Nanobody design against an anti-sigma factor from Acidimicrobiia

Target sequence, possibly one domain of the protein: MSGQPEVDQVEEIKLTLPALVDYARVARLAVTGLASRMGFSYDEIEDLRIAVGELCSVLLDGTGDRLVFRCTLGAGSLEVEASREPVGPALAINELTRQILLAVVDEADFDLDLARVRVTKRRQD

Starting nanobody, numbered sequentially along the chain: QLQLVESGGGLVQAGGSMRLSCAASRNIIKYTMGWHRQAPGKQRELVAKIILGFTDYADSVKGRFTISRDNTKNTVYLQMNSLKVEDTAVYYCAALRFSGDYEYWGQGTQVTVSS

Modelled complex:
């Protein structure tokens, strides 16, 4: 446990929140805090803040009990996988949300039938 | 620190056309850009907005007004056709960062539609 190099170690941080609009702010704070700790620039952190806001907007459709954020911290990259529990009906994602995500992250993968969206942001350093 | 400068307003006859411009001091791609208007004695109201390539309009102007933008010039336009006297107002350009934290406003340009 202690003494392992952290440079190449992939870490996962899981955050489970009630599926309520008020908790979208908590999700944004958590992800931007992780990105800040990882050395992302101010602009990249703002991009991630926008992305998490869109993820919450897609997943908060009045169904489901919880939003789950699985953040995978890689070397110079942050992957955020957001999902709803229980899964419920397939996600409906409008074209505006898709275009906003593609404008602010490097990769976006949509698994609408499993109520899951994954985004990846890479640090430009 | 985004600065917005409107231009293109003036006097126009009812039924006429006019194009407003809003020049931004920085790149606007990550902003929701919009036009609002305020007639004398009335509250400011949203007229049109544009997010990336998506547009939305107030019911009172649908089919007559078109919002557009030119990212290479950092400029947003409002094309106003079939103008009515009730379109008379000061028109303001607004920009809202995608984050929703900051909203920027221009100083406005007067549009007067005479019958």
């Amino acid at each position: 446990m202690s003494g392992q190099p952290e440079v190449d170690q992939v870490e996962e941080i899981k955050l489970t929140l009630p599926a309520l609009v008020d908790y979208a702010r908590v999700a944004r704070l958590a992800v931007t805090g992780l990105a800040s700790r990882m050395g992302f620039s101010y602009d990249e952190i703002e991009d991630l803040r926008i992305a998490v806001g869109e993820l919450c907007s897609v997943l908060l459709d009045g169904t489901g009990d919880r939003l789950v954020f699985r953040c995978t911290l890689g070397a110079g990259s942050l992957e955020v996988e957001a999902s709803r529990e229980p899964v419920g009906p397939a996600l409906a994602i409008n074209e505006l949300t898709r275009q906003i995500l593609l404008a602010v992250v490097d990769e976006a993968d949509f698994d609408l039938d499993l109520a899951r969206v994954r985004v990846t942001k890479r640090r430009q350093d | 620190q985004l600065q917005l400068v409107e231009s293109g307003g003036g006097l126009v006859q009812a039924g006429g056309s006019m194009r407003l411009s809003c020049a931004a001091s920085r790149n606007i791609i990550k902003y929701t850009m919009g036009w609002h208007r305020q007639a004398p004695g009335k509250q400011r109201e949203l007229v049109a907005k544009i997010i990336l390539g998506f547009t939305d309009y107030a019911d009172s102007v649908k089919g007559r007004f078109t919002i557009s933008r030119d990212n290479t010039k950092n400029t947003v336009y409002l094309q106003m056709n079939s103008l009515k006297v009730e379109d008379t107002a000061v028109y303001y350009c607004a920009a809202l960062r995608f984050s929703g934290d900051y909203e920027y406003w221009g100083q406005g340009t007067q549009v007067t539609v005479s019958s």

All structures and binding effects are computer predictions, not measurements.

1. Phe54→Ser, in the nanobody's CDR2, is predicted to bind more weakly than the starting design, which remains the baseline. The mutation trades an aromatic ring for a small polar group. Neither sequence can be placed reliably on the target, so there are no contacts to explain the difference.

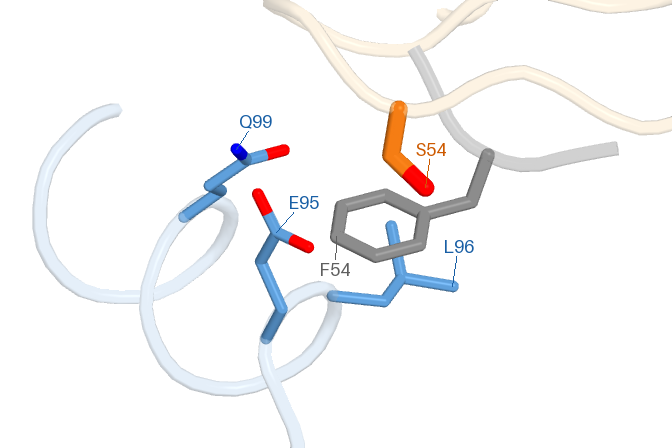
Phe54→Ser, with the old side chain in gray, the new one in orange, and target Glu95, Leu96 and Gln99 in blue. The close-ups each come from a single predicted structure, whose polar contacts are dashed; the text counts only contacts that most of the models share.

2. Tyr102→Pro, in CDR3, gives a better predicted binder and becomes the baseline. The nanobody now takes up a defined position on the target, although Pro102 itself makes no consistent contact. Proline restricts the backbone, so it may help indirectly by holding CDR3 in a suitable shape.

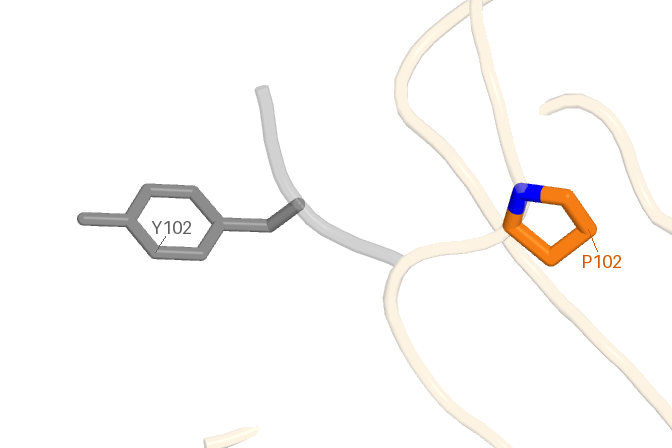
Tyr102→Pro, with the old binder laid onto the new pose and no target residue near enough to draw.

3. With Arg97→Trp in CDR3, the nanobody is predicted to bind far more weakly. Arg97 lies against target Ile50 in the baseline, whereas the mutant has no dependable placement. Tryptophan might seem a good partner for isoleucine, but its rigid rings may not fit where a flexible chain does, and it removes a positive charge near target Glu46 and Asp47.

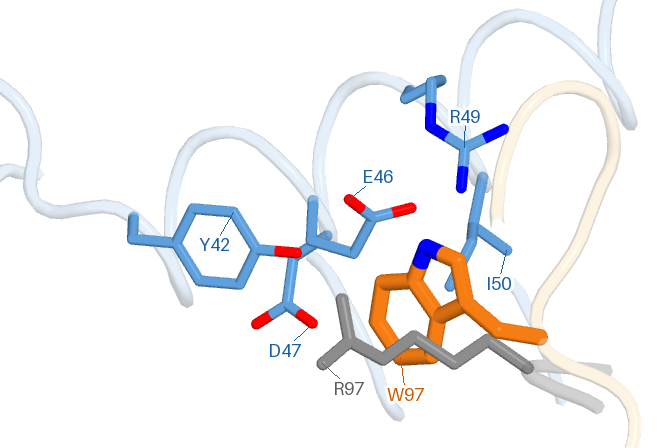
Arg97→Trp laid onto the earlier pose, with target Tyr42, Glu46, Asp47, Arg49 and Ile50.

4. Leu52→Ile + Phe54→Val + Phe98→Ala + Ser99→Asp is a much poorer predicted binder. In the baseline's CDR2, Leu52 rests on target Gln99 and Ile100, and Phe54 on target Glu95 and Leu96. In CDR3, Phe98 covers a nonpolar patch formed by target Ile50, Ile100 and Val104, while Ser99 grazes target Glu54. The mutant has no clear binding mode. Lost packing and a new acid beside Glu54 are both plausible causes, but this combination cannot separate them.

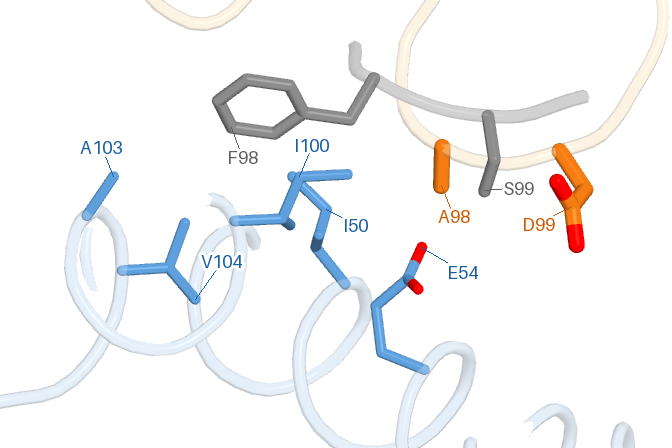
Phe98→Ala + Ser99→Asp laid onto the earlier pose, with target Ile50, Glu54, Ile100, Ala103 and Val104.

5. Phe54→Leu is predicted to bind more weakly than the baseline. The CDR2 ring lies against target Glu95 and Leu96, and with leucine in its place the nanobody's position becomes uncertain. Both side chains are nonpolar, which suggests that hydrophobic character alone does not satisfy this site.

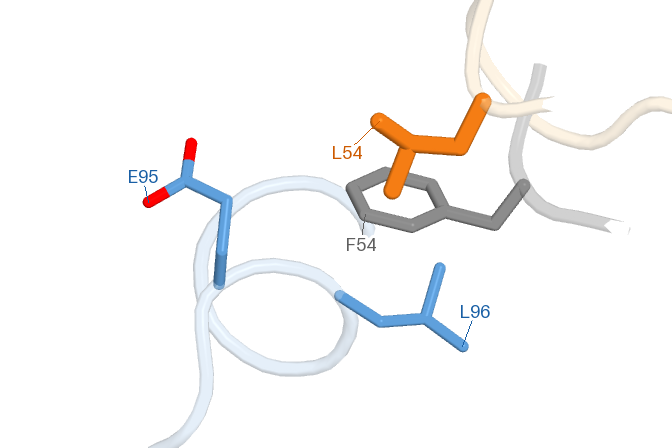
Phe54→Leu beside target Glu95 and Leu96.

6. Ile51→Met, also in CDR2, makes a far poorer predicted binder. Ile51 sits against target Leu96 and Ile100, which lie about one helical turn apart, and the mutant yields no reliable complex. The compact, branched isoleucine probably fits this surface, or supports its own loop, better than the longer and more flexible methionine.

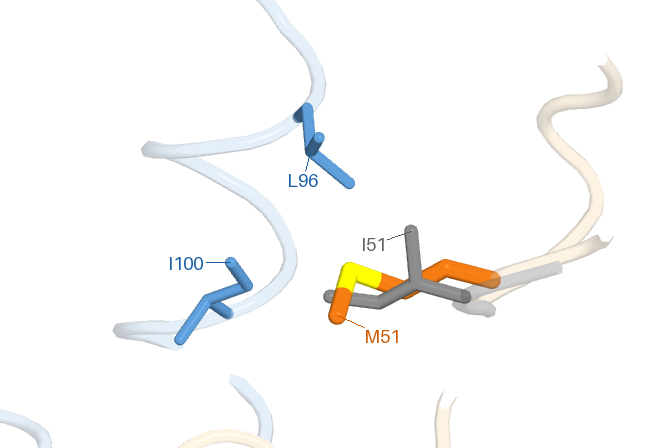
Ile51→Met beside target Leu96 and Ile100.

7. Ser99→Asp on its own is predicted to bind much more weakly. The CDR3 serine only brushes target Glu54, yet replacing it leaves the nanobody without a settled position. Repulsion between the new carboxylate and Glu54 is the likely reason. This mutation could account for the loss in mutant 4, though that does not show that the other mutations there are harmless.

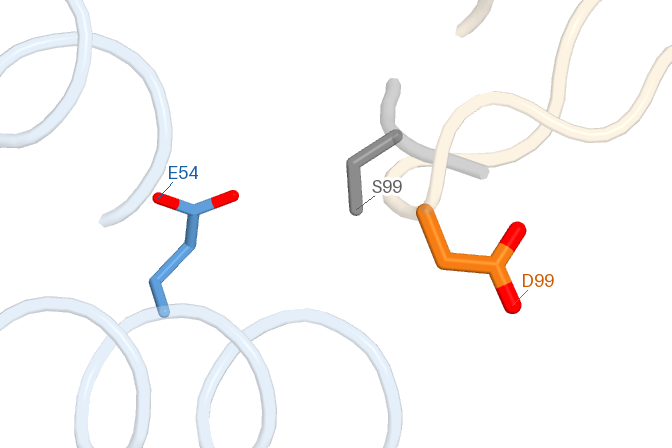
Ser99→Asp laid onto the earlier pose, with target Glu54.

8. Phe98→Tyr, in CDR3, is a far poorer predicted binder. Phe98 nestles among target Ile50, Ile100 and Val104, while the tyrosine version cannot be placed with confidence. The only addition is a hydroxyl, which may crowd the patch or be buried without a good hydrogen-bond partner.

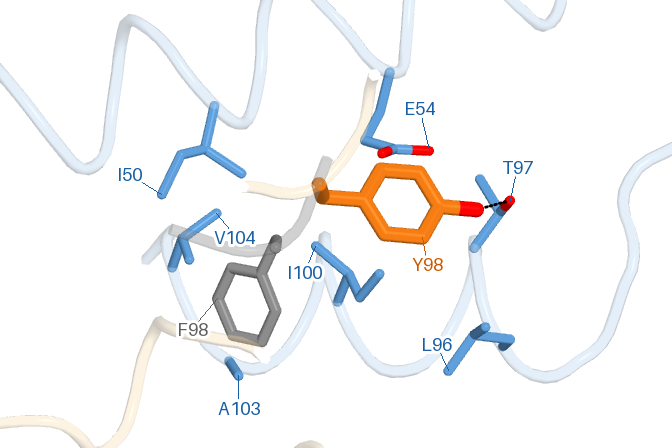
Phe98→Tyr among target residues including Ile50, Ile100 and Val104.

9. The combination Lys30→Leu + Ile51→Phe + Leu52→Asn + Ser99→Gln is predicted to bind far more weakly. In the baseline, Lys30 of CDR1 lies against target Asp47 and forms a salt bridge with it, despite the like charge of target Lys121 nearby. Leucine cannot make that bridge. The other mutations enlarge the side chain facing target Leu96 and Ile100, put a polar group where Leu52 meets target Gln99 and Ile100, and lengthen the residue beside target Glu54. No trustworthy pose emerges, and the loss cannot be assigned to any one change.

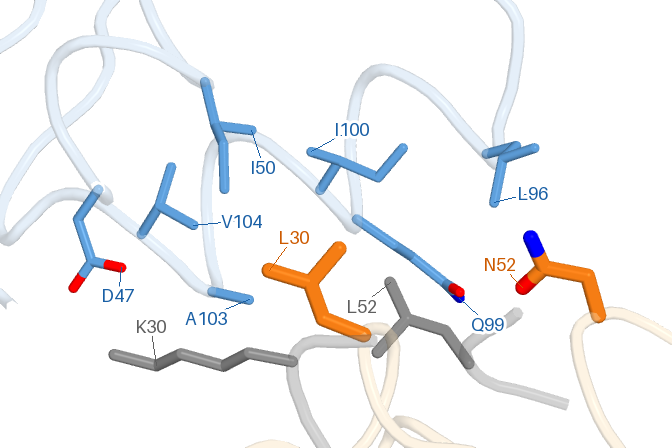
Lys30→Leu + Leu52→Asn, with target residues including Asp47, Ile50, Gln99 and Ile100.

10. Ser99→Arg is predicted to bind far more tightly, and it joins Pro102 in the baseline. Where serine hardly reaches target Glu54, arginine lies against it and forms a salt bridge. It also makes a hydrogen bond to target Thr97 and contacts target Ile100. Together with the opposite result for aspartate, this suggests that the site rewards a positive charge on a long side chain.

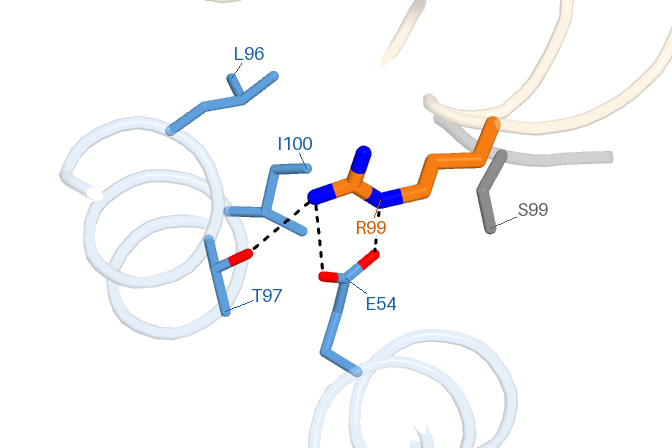
Ser99→Arg with target Glu54, Leu96, Thr97 and Ile100.

11. Ile28→Thr, in CDR1, leaves predicted binding about the same, and the baseline keeps isoleucine. Neither side chain touches the target consistently, which may be why a smaller, more polar residue is tolerated.

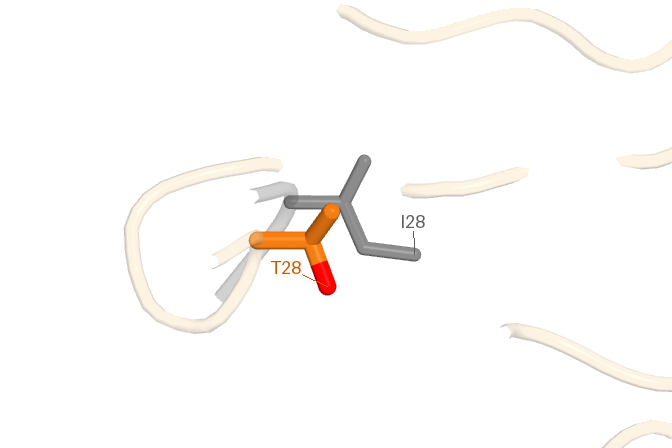
Ile28→Thr, with no target residue near enough to draw.

12. Gly53→Leu + Phe54→Leu + Arg99→Gly + Glu103→Asp gives a much poorer predicted binder. Its placement on the target is unresolved. Glycine removes the side chain through which Arg99 engages target Glu54, Thr97 and Ile100, and leucine replaces the Phe54 ring, which in this baseline meets target Glu95, Leu96 and Gln99. Earlier single mutants make both changes likely contributors. The nanobody's Gly53 and Glu103 have no regular target contacts, although mutating them could alter the shapes of CDR2 and CDR3.

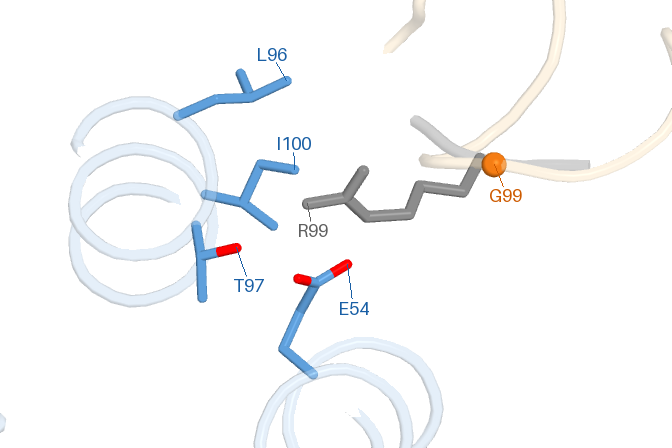
Arg99→Gly laid onto the earlier pose, with target Glu54, Leu96, Thr97 and Ile100.

13. Ile28→Thr + Phe54→Asn + Leu96→Val + Asp101→Glu is predicted to bind more tightly, and all four mutations pass into the baseline. Asn54 exchanges the ring's packing against target Glu95, Leu96 and Gln99 for a hydrogen bond to Gln99, whose amide is a natural partner for another polar group. Nearby, the nanobody's Ile51 loses contact with target Ile100. Nanobody position 28 in CDR1 and positions 96 and 101 in CDR3 have no persistent target contact before or after. The new hydrogen bond is the most visible explanation, but Asn54 is not tested alone, and effects on loop shape may matter too.

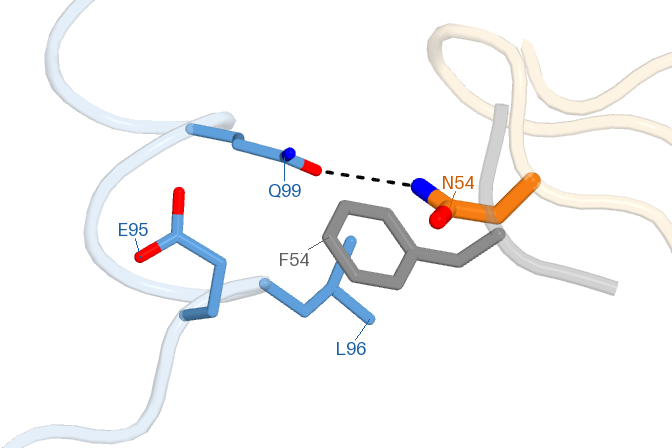
Phe54→Asn with target Glu95, Leu96 and Gln99.

14. Arg97→Val makes the nanobody a far poorer predicted binder. In this baseline, Arg97 forms a salt bridge with target Asp47 as well as resting on target Ile50. Valine keeps contact with Ile50 and touches target Glu46, but has no charge to offer. The nanobody also moves: its Gln1 meets target Tyr42, and its Asn54 loses the hydrogen bond to target Gln99. Its Lys30 lies against target Ile50 and Val104 instead of Asp47, and is no longer close to target Lys121. The new packing apparently cannot make up for the lost polar interactions. As with tryptophan, the result suggests a need for positive charge here.

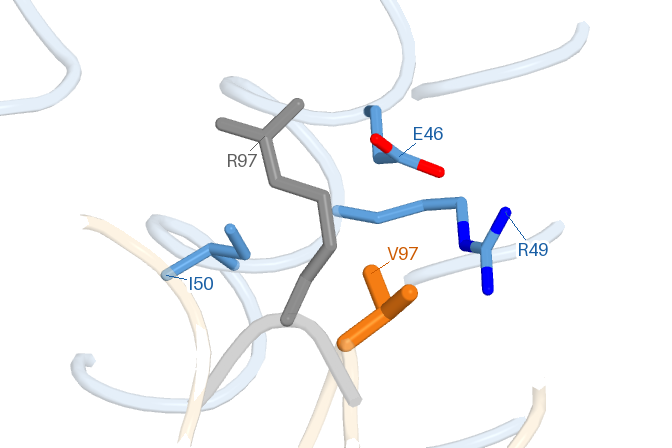
Arg97→Val, with the old binder laid onto the new pose beside target Glu46, Arg49 and Ile50.

15. With Leu52→Val in CDR2, the nanobody is predicted to bind much more weakly. Leucine reaches target Gln99 and Ile100, whereas the mutant has no well-defined position. Valine is shorter and branches closer to the backbone, so it may fall short of the target helix or disturb the loop.

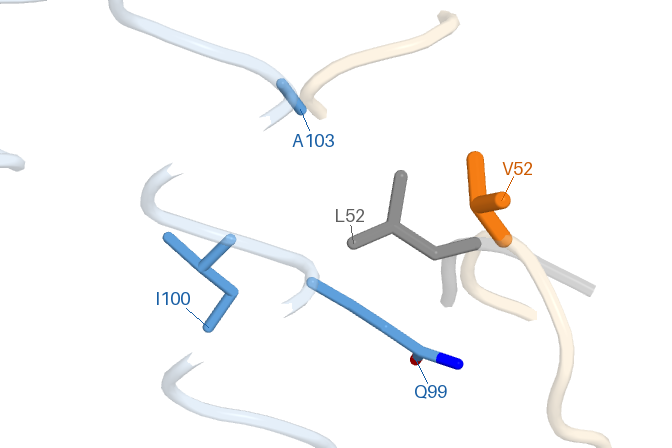
Leu52→Val laid onto the earlier pose, with target Gln99, Ile100 and Ala103.

16. Asn54→Leu + Val96→Gln + Arg99→Tyr + Glu101→Asp is a much poorer predicted binder than the baseline. Leu54 rests on target Leu96 in place of the hydrogen bond to target Gln99. Tyr99 only skims target Glu54, giving up arginine's salt bridge and its hydrogen bond to target Thr97. Nanobody positions 96 and 101 still make no consistent contact. The binding position changes, and Arg26 in CDR1 loses its salt bridge to target Asp43. Removal of Arg99 is a likely cause, though its share of the loss is not isolated.

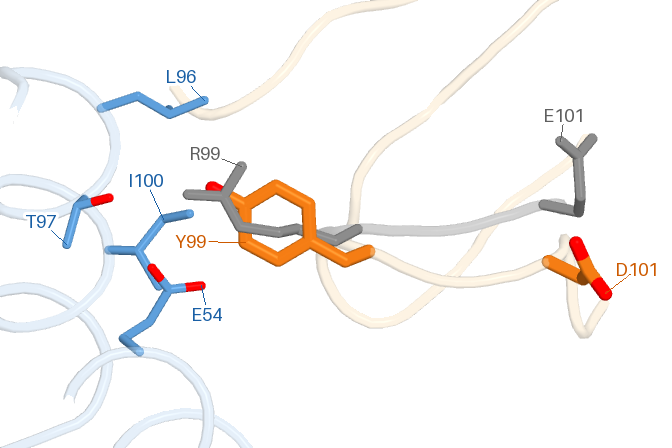
Arg99→Tyr + Glu101→Asp, with target Glu54, Leu96, Thr97 and Ile100.

The best design overall is mutant 13, which differs from the start by Ile28→Thr + Phe54→Asn + Leu96→Val + Ser99→Arg + Asp101→Glu + Tyr102→Pro. It is predicted to bind far more tightly than the starting nanobody, and its interface is modelled with confidence.

Final sequence: QLQLVESGGGLVQAGGSMRLSCAASRNTIKYTMGWHRQAPGKQRELVAKIILGNTDYADSVKGRFTISRDNTKNTVYLQMNSLKVEDTAVYYCAAVRFRGEPEYWGQGTQVTVSS

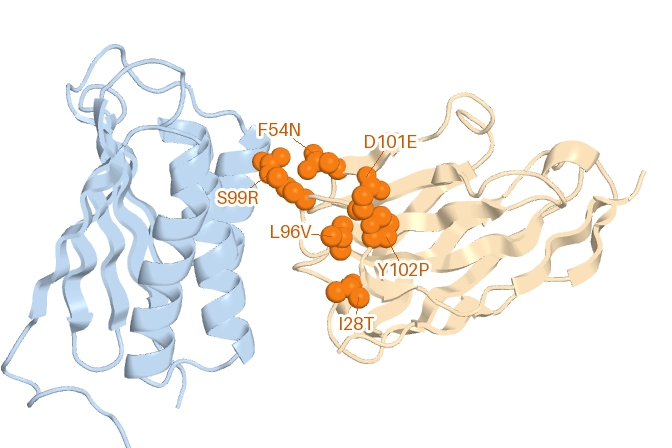
The whole final complex, with the target in pale blue, the nanobody in pale orange, and the side chains that differ from the start as orange spheres.

The predictions favor a binder that brings positive charges to the target's acidic helix. The nanobody's Arg26 pairs with target Asp43, its Lys30 and Arg97 with target Asp47, and its Arg99 with target Glu54, while also hydrogen bonding to target Thr97. Single mutants support arginine at positions 97 and 99. The case for Arg26 and Lys30 rests mainly on their modelled contacts.

Beside these charges, the predictions favor closely fitted nonpolar side chains: Phe98 on target Ile50, Ile100 and Val104, Ile51 on target Leu96, and Leu52 on target Gln99 and Ile100. Nanobody position 54 accommodates phenylalanine or, together with the other changes of mutant 13, an asparagine that hydrogen bonds to target Gln99. Proline is preferred to tyrosine at nanobody position 102, probably for its effect on the loop.

The changes to avoid, on these predictions, are an acid at nanobody position 99, uncharged replacements for Arg97 or Arg99, and serine or leucine in place of Phe54. Seemingly conservative swaps at the nonpolar contacts deserve equal caution, since Ile51→Met, Leu52→Val and Phe98→Tyr each give a far poorer predicted binder.